# Fitting a helical minibinder to an oyster TIR domain protein

This site on a TIR domain-containing protein from oysters (Ostreidae) poses a problem of mixed chemistry. A tryptophan, a proline and several aliphatic side chains lie among charged groups, so a binder must cover the nonpolar surface while leaving each charge access to water or a partner.

The target sequence is: MDNQINQYDAYVIAGDTEEDKLFLETMKSNLESSAFNLRLYIKSRDGPGDFDHQKESEIIMNSCEKIIVVLSRDFTQNEQCMYLLRVAISKSPGFHLRHIIPIHREECLAPSCIRFLTANDYTKEDIRTWFWPRVAACFKKNVINIRTAKKNLPAVVCLPDIIVDSFSSEKQQEWRNN

The starting binder, 66 residues long, is: SLEAEAQQEEDLELILYLLNNAPEMPDEEVERKVRILEREMAKYEPDSPTAQNYKFFIDLVKELKQ

Predicted starting complex, target first:
């Protein structure tokens, strides 16, 4: 196991409804797949059995690069979600909340403190093909920025891996030809 | 429509190919493939969600080649 500064690419703040659990399964199957190869912290899977405010806050502050916020109509009524969101905001105070990635899993109003952020809207069926790649792309720039700022990491651009099996040989050949 | 969705899936595969390979590709080759994506984007209203997604990824590919 590597001794990286950030063990996870993202902390996932999501509620505990059945709809939240189903959405998290979809998120895991996409973002943690070899196509994108992200490392997510999901408290129901990765955390302690009982919610621990201090432990979760420490993970957000010290072990995660970014914060994914899964928004729903129930989000603001979930005291744990709102607590974690406030911790996430405090991680980089001021106008620059570029580490927060809002996702609307359903039509809902975002909490006022992050409403100004551009959100990823899963409800838009006509552009859903673009959804997971777009979310994954948020991580590409931050990995590059961390590497250049630290100068301790190899000079490798950390892009999402593309599963070659998802491309036909004909299309790959077409793209390689000039 | 099904044809439009199929084209967008093909273009997304091209985008992901570019994101993965552009640093190793000649600038001219990247520019040519980006123009293919720009032509497809131009078929949509500039402020449409589809056009915005094309633009987002095209800009990202260009940043990678800077």

All structures and binding outcomes here are computed estimates that no experiment has tested.

Initially, binder helix 1 sets Gln8, Leu12 and Ile15 against the target's Trp130. Helix 3 meets the same tryptophan with Asn53, Tyr54 and Phe57, while its Phe56 covers target Arg134 and Ala137. Each variant mutates the incumbent, the best binder so far, and is judged against it.

## Glutamine in place of Leu16, tyrosine in place of Gln66

Is this variant a gain or a loss for binding? A predicted gain, and it becomes the incumbent.

In helix 1, Leu16 grazes target Phe167; in the shifted pose, glutamine brushes target Ala35 and Phe36. A polar amide may suit this lightly covered position. Loop position 66 has no lasting contact either way, but neither mutation can be credited alone.

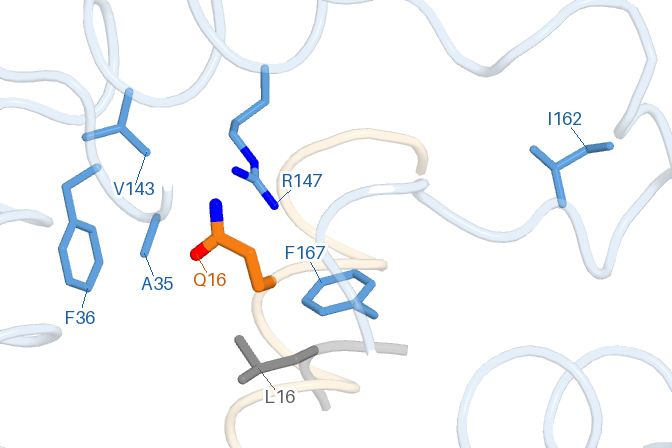
Glutamine (orange) replaces Leu16 (gray), with target residues (blue) including Ala35, Phe36 and Phe167. These views use one predicted model apiece and draw its polar contacts as dashes; a bond that most other predictions lack is treated as absent in the text.

## Alanine in place of Leu64

Is this mutation positive, negative or null for affinity? Negative, by prediction, so Leu64 stays.

This helix 3 leucine rests against target Ile144. Alanine loses the contact and the pose moves, suggesting that a methyl group is too short to reach the nonpolar surface.

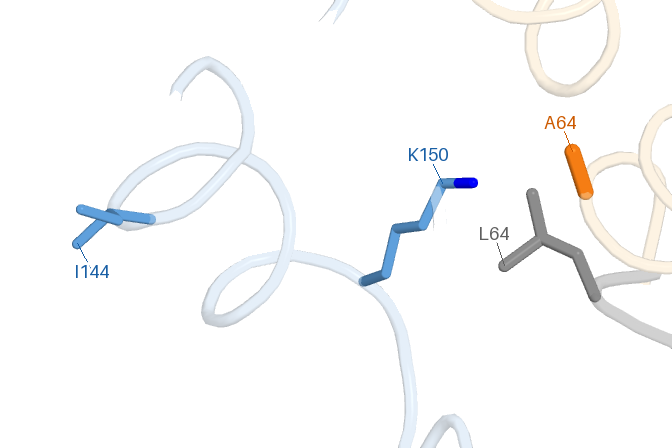
Alanine replaces Leu64, shown with target Ile144 and Lys150.

## Valine in place of Leu14, aspartate in place of Asn20, isoleucine in place of Thr50

Which binds more tightly, this variant or the incumbent? The variant is expected to, and all three mutations carry forward.

As the binder shifts, position 20 in helix 1 gains a light contact with target Lys140, plausibly through charge attraction. In helix 3, position 50 goes from skimming target Ile127 and Trp130 to skimming Asp126 and Ile127. Position 14 stays off the interface. Their separate contributions are unknown.

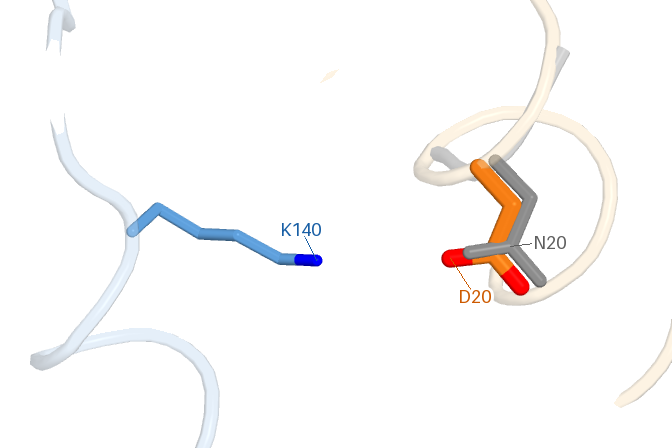
Aspartate replaces Asn20, shown with target Lys140 and the old binder overlaid on the new pose.

## Valine in place of Ala22, tyrosine in place of Phe56

Would you call this pair a gain or a loss? A large predicted loss, and the incumbent stands.

Ala22 in helix 1 has no regular target partner, while Phe56 lies against target Arg134 and Ala137. The variant cannot be placed reliably, so its contacts cannot show which mutation is responsible.

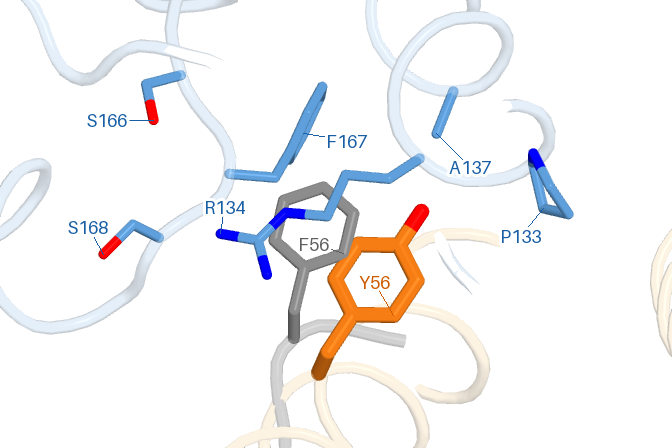
Tyrosine replaces Phe56, overlaid on the earlier pose with target Pro133, Arg134 and Ala137.

## Isoleucine in place of Leu19, phenylalanine in place of Tyr54, tyrosine in place of Phe56

How does this trio rate for affinity: positive, negative or null? Strongly negative as modelled, and none is kept.

In a shifted pose, Ile19 in helix 1 presses on target Lys140, which leucine only grazes. Position 54 loses its hydroxyl but still meets target Trp130, and Tyr56 adds target Pro160 to Arg134 and Ala137. These preserved and added contacts do not explain the loss.

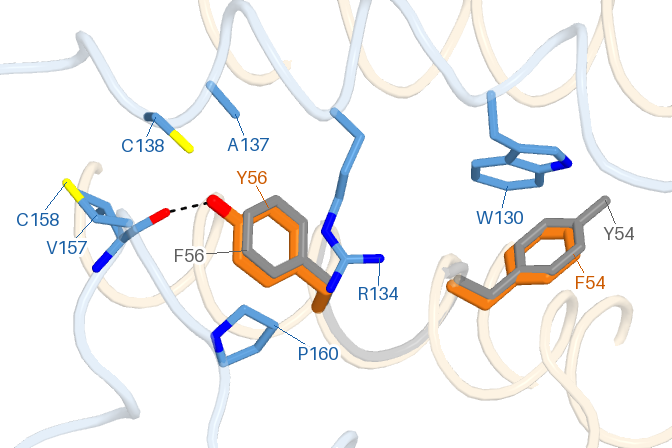
Tyrosine replaces Phe56 and phenylalanine replaces Tyr54, with target Trp130, Arg134 and Pro160 and the old binder overlaid on the new pose.

## Serine in place of Lys55, glutamate in place of Phe57, methionine in place of Leu60

Does the variant or the incumbent hold the target more tightly? The incumbent, by a wide computed margin, so it stays.

In helix 3, Phe57 covers target Trp130, Pro133, Arg134 and Ala137, Leu60 meets target Val143, and Lys55 has no stable partner. The variant has no dependable pose. Putting a carboxylate where a ring covers largely nonpolar surface is a plausible cause, though not an isolated one.

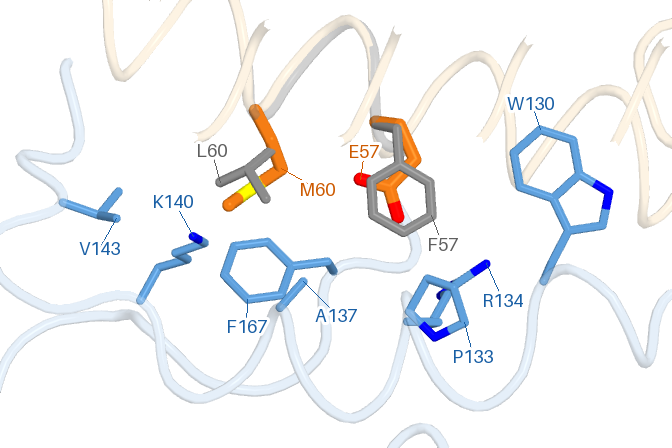
Glutamate replaces Phe57 and methionine replaces Leu60, overlaid on the earlier pose with target Trp130, Pro133, Arg134 and Val143.

## Glutamate in place of Gln16, glutamate in place of Asp59, phenylalanine in place of Leu64

Does binding gain or lose here? It is predicted to lose, and the variant is dropped.

The pose changes, and position 16 trades light contact with target Phe36 and Pro133 for a salt bridge to Lys140. Leu64 is disengaged in this incumbent, whereas phenylalanine reaches target Lys140, Asn142 and Val143. Position 59 in helix 3 stays clear. The new contacts look attractive and leave the outcome unexplained.

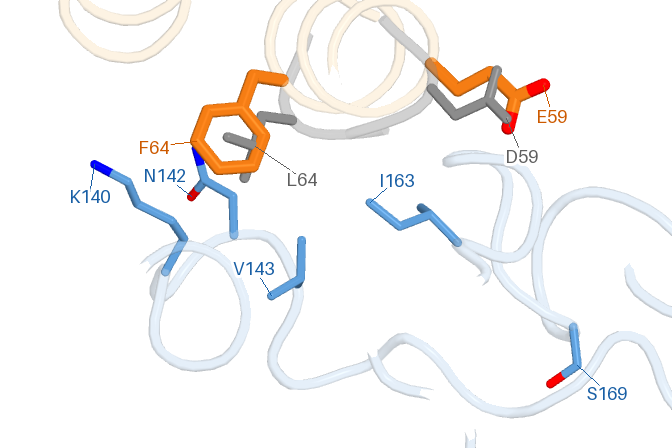
Phenylalanine replaces Leu64 and glutamate replaces Asp59, shown with target Lys140, Asn142 and Val143.

## Alanine in place of Leu19, glutamate in place of Asp59, arginine in place of Glu63

Are these mutations positive, negative or null for affinity? Markedly negative in the prediction, so the incumbent remains.

With the binder repositioned, residue 19 brushes target Val143 and Ile144 instead of Lys140. Arg63 in helix 3 gains contact with target Ile162, and position 59 again has none. No single contact accounts for so large a decline.

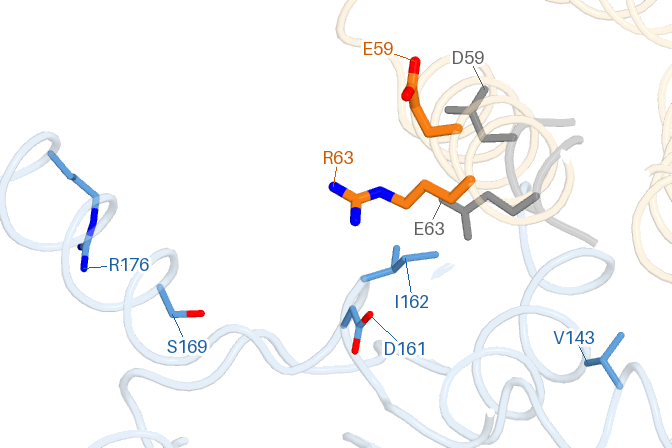
Arginine replaces Glu63 and glutamate replaces Asp59, shown with target Val143, Asp161 and Ile162.

## Alanine in place of Gln16, phenylalanine in place of Asp20

Which is the tighter binder, variant or incumbent? The incumbent is predicted to be far tighter and is retained.

Gln16 lightly touches target Phe36 and Pro133, as Asp20 does target Lys140. After the pose shifts, neither replacement holds a contact. This stretch of helix 1 may prefer polar side chains, although the two effects cannot be separated.

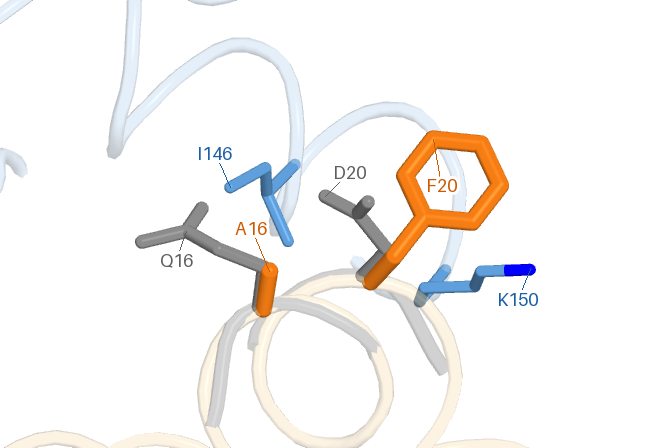
Phenylalanine replaces Asp20 and alanine replaces Gln16, with target Ile146 and Lys150 and the old binder overlaid on the new pose.

## Methionine in place of Asn53

Is this single mutation a gain or a loss? A large computed loss, so it is not adopted here.

Asn53 in helix 3 leans on target Trp130 and hydrogen-bonds to Arg134. Methionine, in an altered pose, lies against target Ile127, Trp130 and Arg134 without that bond. In this background, the extra nonpolar contact apparently fails to compensate for the lost bond or the movement.

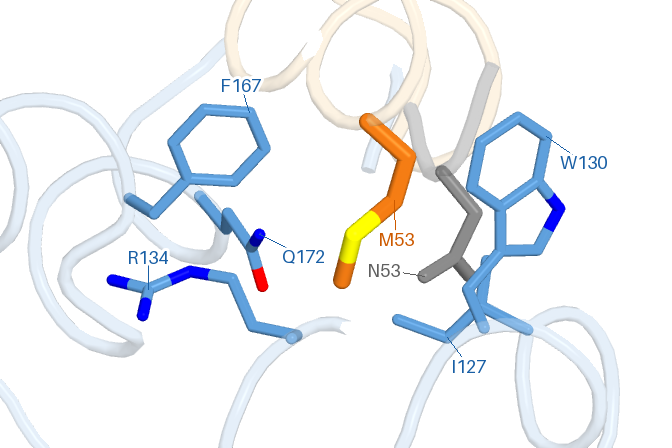
Methionine replaces Asn53, shown with target Ile127, Trp130 and Arg134.

## Lysine in place of Glu9

Would you rate this charge reversal positive, negative or null for affinity? Positive, as modelled, and Lys9 joins the incumbent.

Glu9 in helix 1 only skims target Thr129, whereas lysine settles against it as the pose adjusts. Its longer hydrocarbon stem may fit the threonine better, and the changed charge could also contribute.

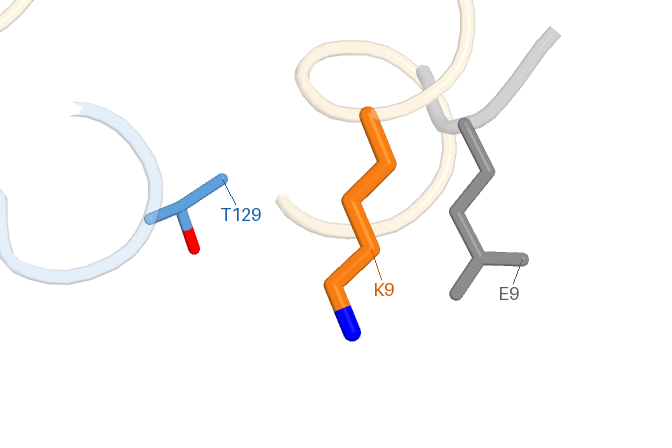
Lysine replaces Glu9, shown with target Thr129.

## Glutamate in place of Gln16, arginine in place of Pro46

Between this variant and the incumbent, which binds better? The prediction favors the incumbent, which stays.

Glu16 keeps glutamine's light contacts with target Phe36 and Lys140 and adds Pro133, while loop position 46 remains uninvolved. The pose shifts, and a salt bridge between binder Asp20 and target Lys140 disappears. A second carboxylate may compete for that lysine, though an effect of Arg46 cannot be excluded.

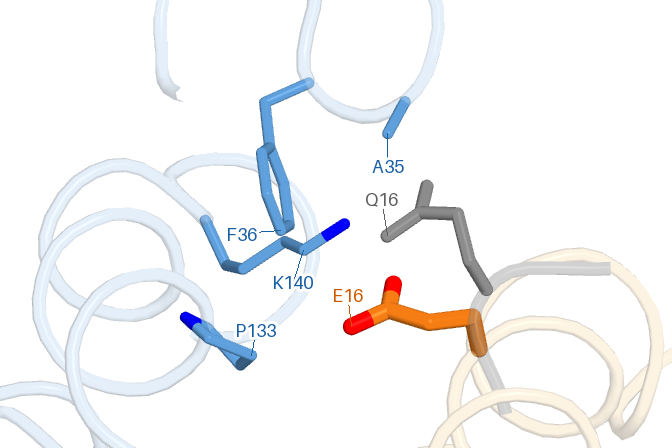
Glutamate replaces Gln16, shown with target Phe36, Pro133 and Lys140.

## Alanine in place of Leu64, with Lys9 present

Is shortening this side chain now a gain or a loss? A predicted loss again, and leucine is kept.

Leu64 now lies against target Val143. Alanine gives up that contact, the binder moves, and its Asp20 loses the salt bridge to target Lys140. The leucine may help steady the overall pose.

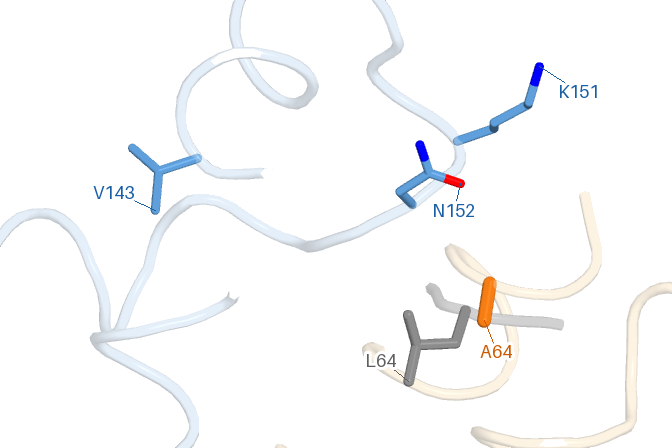
Alanine replaces Leu64, shown with target Val143, Lys151 and Asn152.

## Methionine in place of Asn53, with Lys9 present

Is methionine positive, negative or null for affinity in this setting? Positive, by computation, and it carries forward.

Methionine again gives up the hydrogen bond to target Arg134 and covers Ile127, Trp130 and Arg134. In the shifted pose, binder Leu60 also leaves target Val143. Methionine's partners match those in its earlier variant, so they do not explain the reversal. The sequences differ only at position 9, suggesting that this mutation's value depends on how the rest of the binder sits.

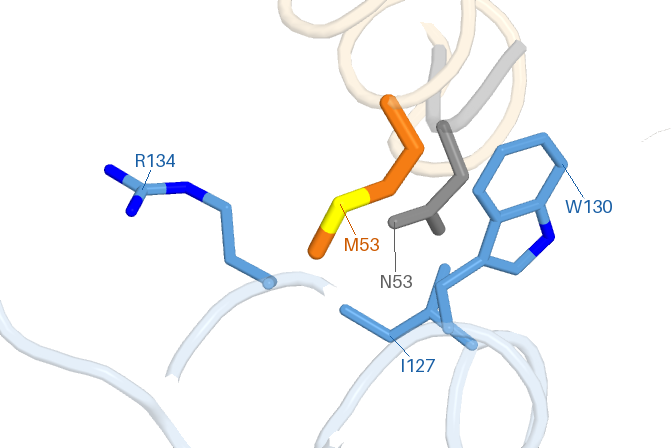
Methionine replaces Asn53, shown with target Ile127, Trp130 and Arg134.

## Leucine in place of Phe56

Which grips more tightly, the leucine variant or the incumbent? The incumbent is expected to, so Phe56 remains.

The helix 3 ring spans target Arg134 and Ala137. As the pose changes, leucine keeps Arg134 but exchanges Ala137 for target Val164. A flat aromatic face probably covers the arginine and alanine better than a branched chain does.

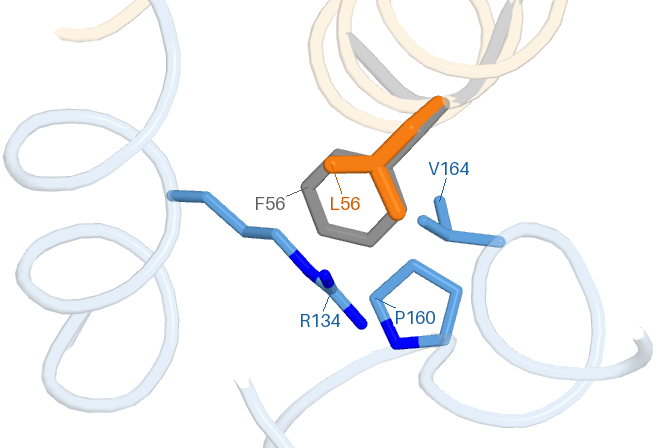
Leucine replaces Phe56, with target Arg134, Pro160 and Val164 and the old binder overlaid on the new pose.

## Isoleucine in place of Leu12

Is this exchange of isomers a gain or a loss? Seemingly neither: predicted binding is about the same, and Leu12 stays.

Both side chains reach from helix 1 to target Thr129, Trp130 and Pro133, despite a shift in pose. Nonpolar bulk may matter more here than where the chain branches.

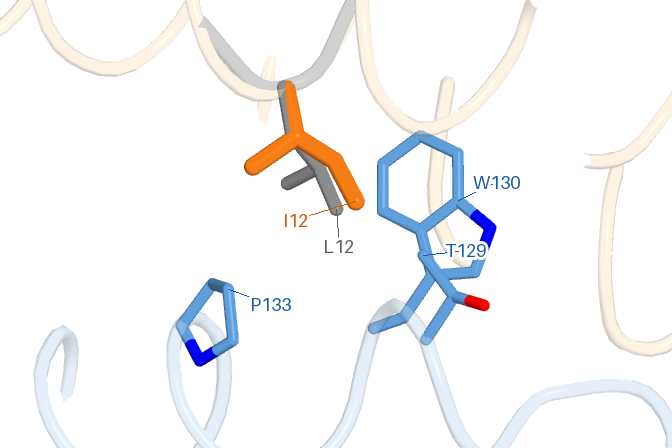
Isoleucine replaces Leu12, with target Thr129, Trp130 and Pro133 and the old binder overlaid on the new pose.

## Tyrosine in place of Phe56

On its own, is this mutation positive, negative or null for affinity? Roughly null in the prediction, leaving the incumbent unchanged.

Tyrosine preserves the ring's contacts with target Arg134 and Ala137 and adds a hydrogen bond to Arg134. The shifted binder also sets Leu60 against target Ile144, while its Leu64 and Lys65 form backbone hydrogen bonds to target Arg147. Why these additions bring no benefit is unclear. Still, the earlier losses involving Tyr56 cannot simply be blamed on it.

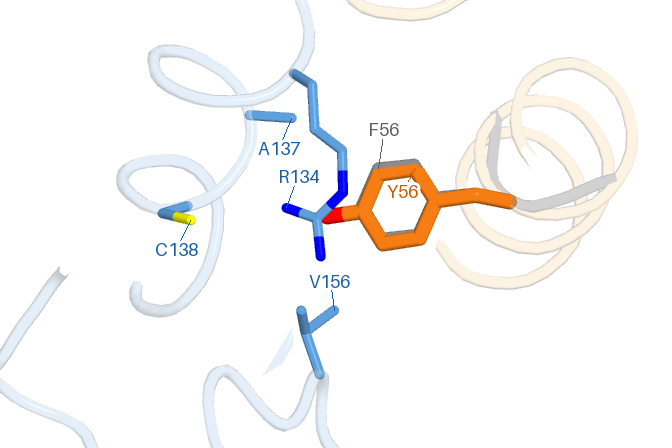
Tyrosine replaces Phe56, with target Arg134 and Ala137 and the old binder overlaid on the new pose.

## The best design and what this target wants

The best design overall is: SLEAEAQQKEDLEVIQYLLDNAPEMPDEEVERKVRILEREMAKYEPDSPIAQMYKFFIDLVKELKY

It carries Lys9, Val14, Gln16, Asp20, Ile50, Met53 and Tyr66. It is predicted to bind far better than the starting design, through a confidently modelled interface.

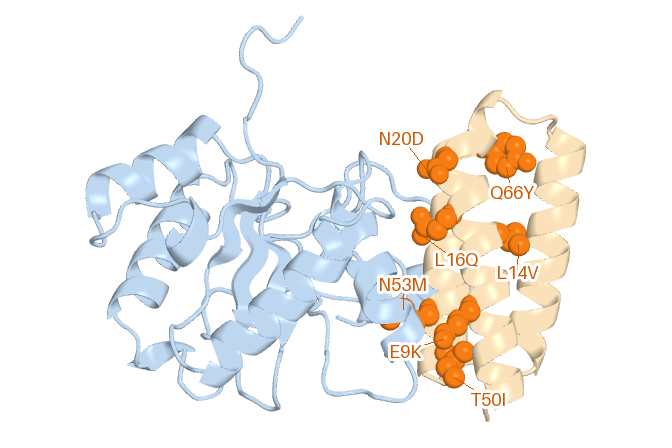
The final complex shows the target in pale blue, the binder in pale orange and side chains changed from the start as orange spheres.

The predictions favor a nonpolar cover over target Trp130 and its neighbors, supplied by binder Leu12, Ile15, Met53, Tyr54, Phe56 and Phe57. Position 12 accepts leucine or isoleucine, and position 56 prefers an aromatic ring against target Arg134 and Ala137. Methionine at 53 is favored only in the background containing Lys9.

Around this core, the favored design uses polar side chains. Binder Gln8 hydrogen-bonds to target Trp130, Glu5 and Lys9 engage target Thr129, and Asp20 pairs with target Lys140.

The predictions discourage alanine at binder position 64 and leucine at 56. Less certainly, since other mutations accompany them, they also discourage glutamate at 57, glutamate or alanine at 16, and phenylalanine at 20. Added contacts alone do not ensure better predicted binding, so each mutation needs judging in the binder that will carry it.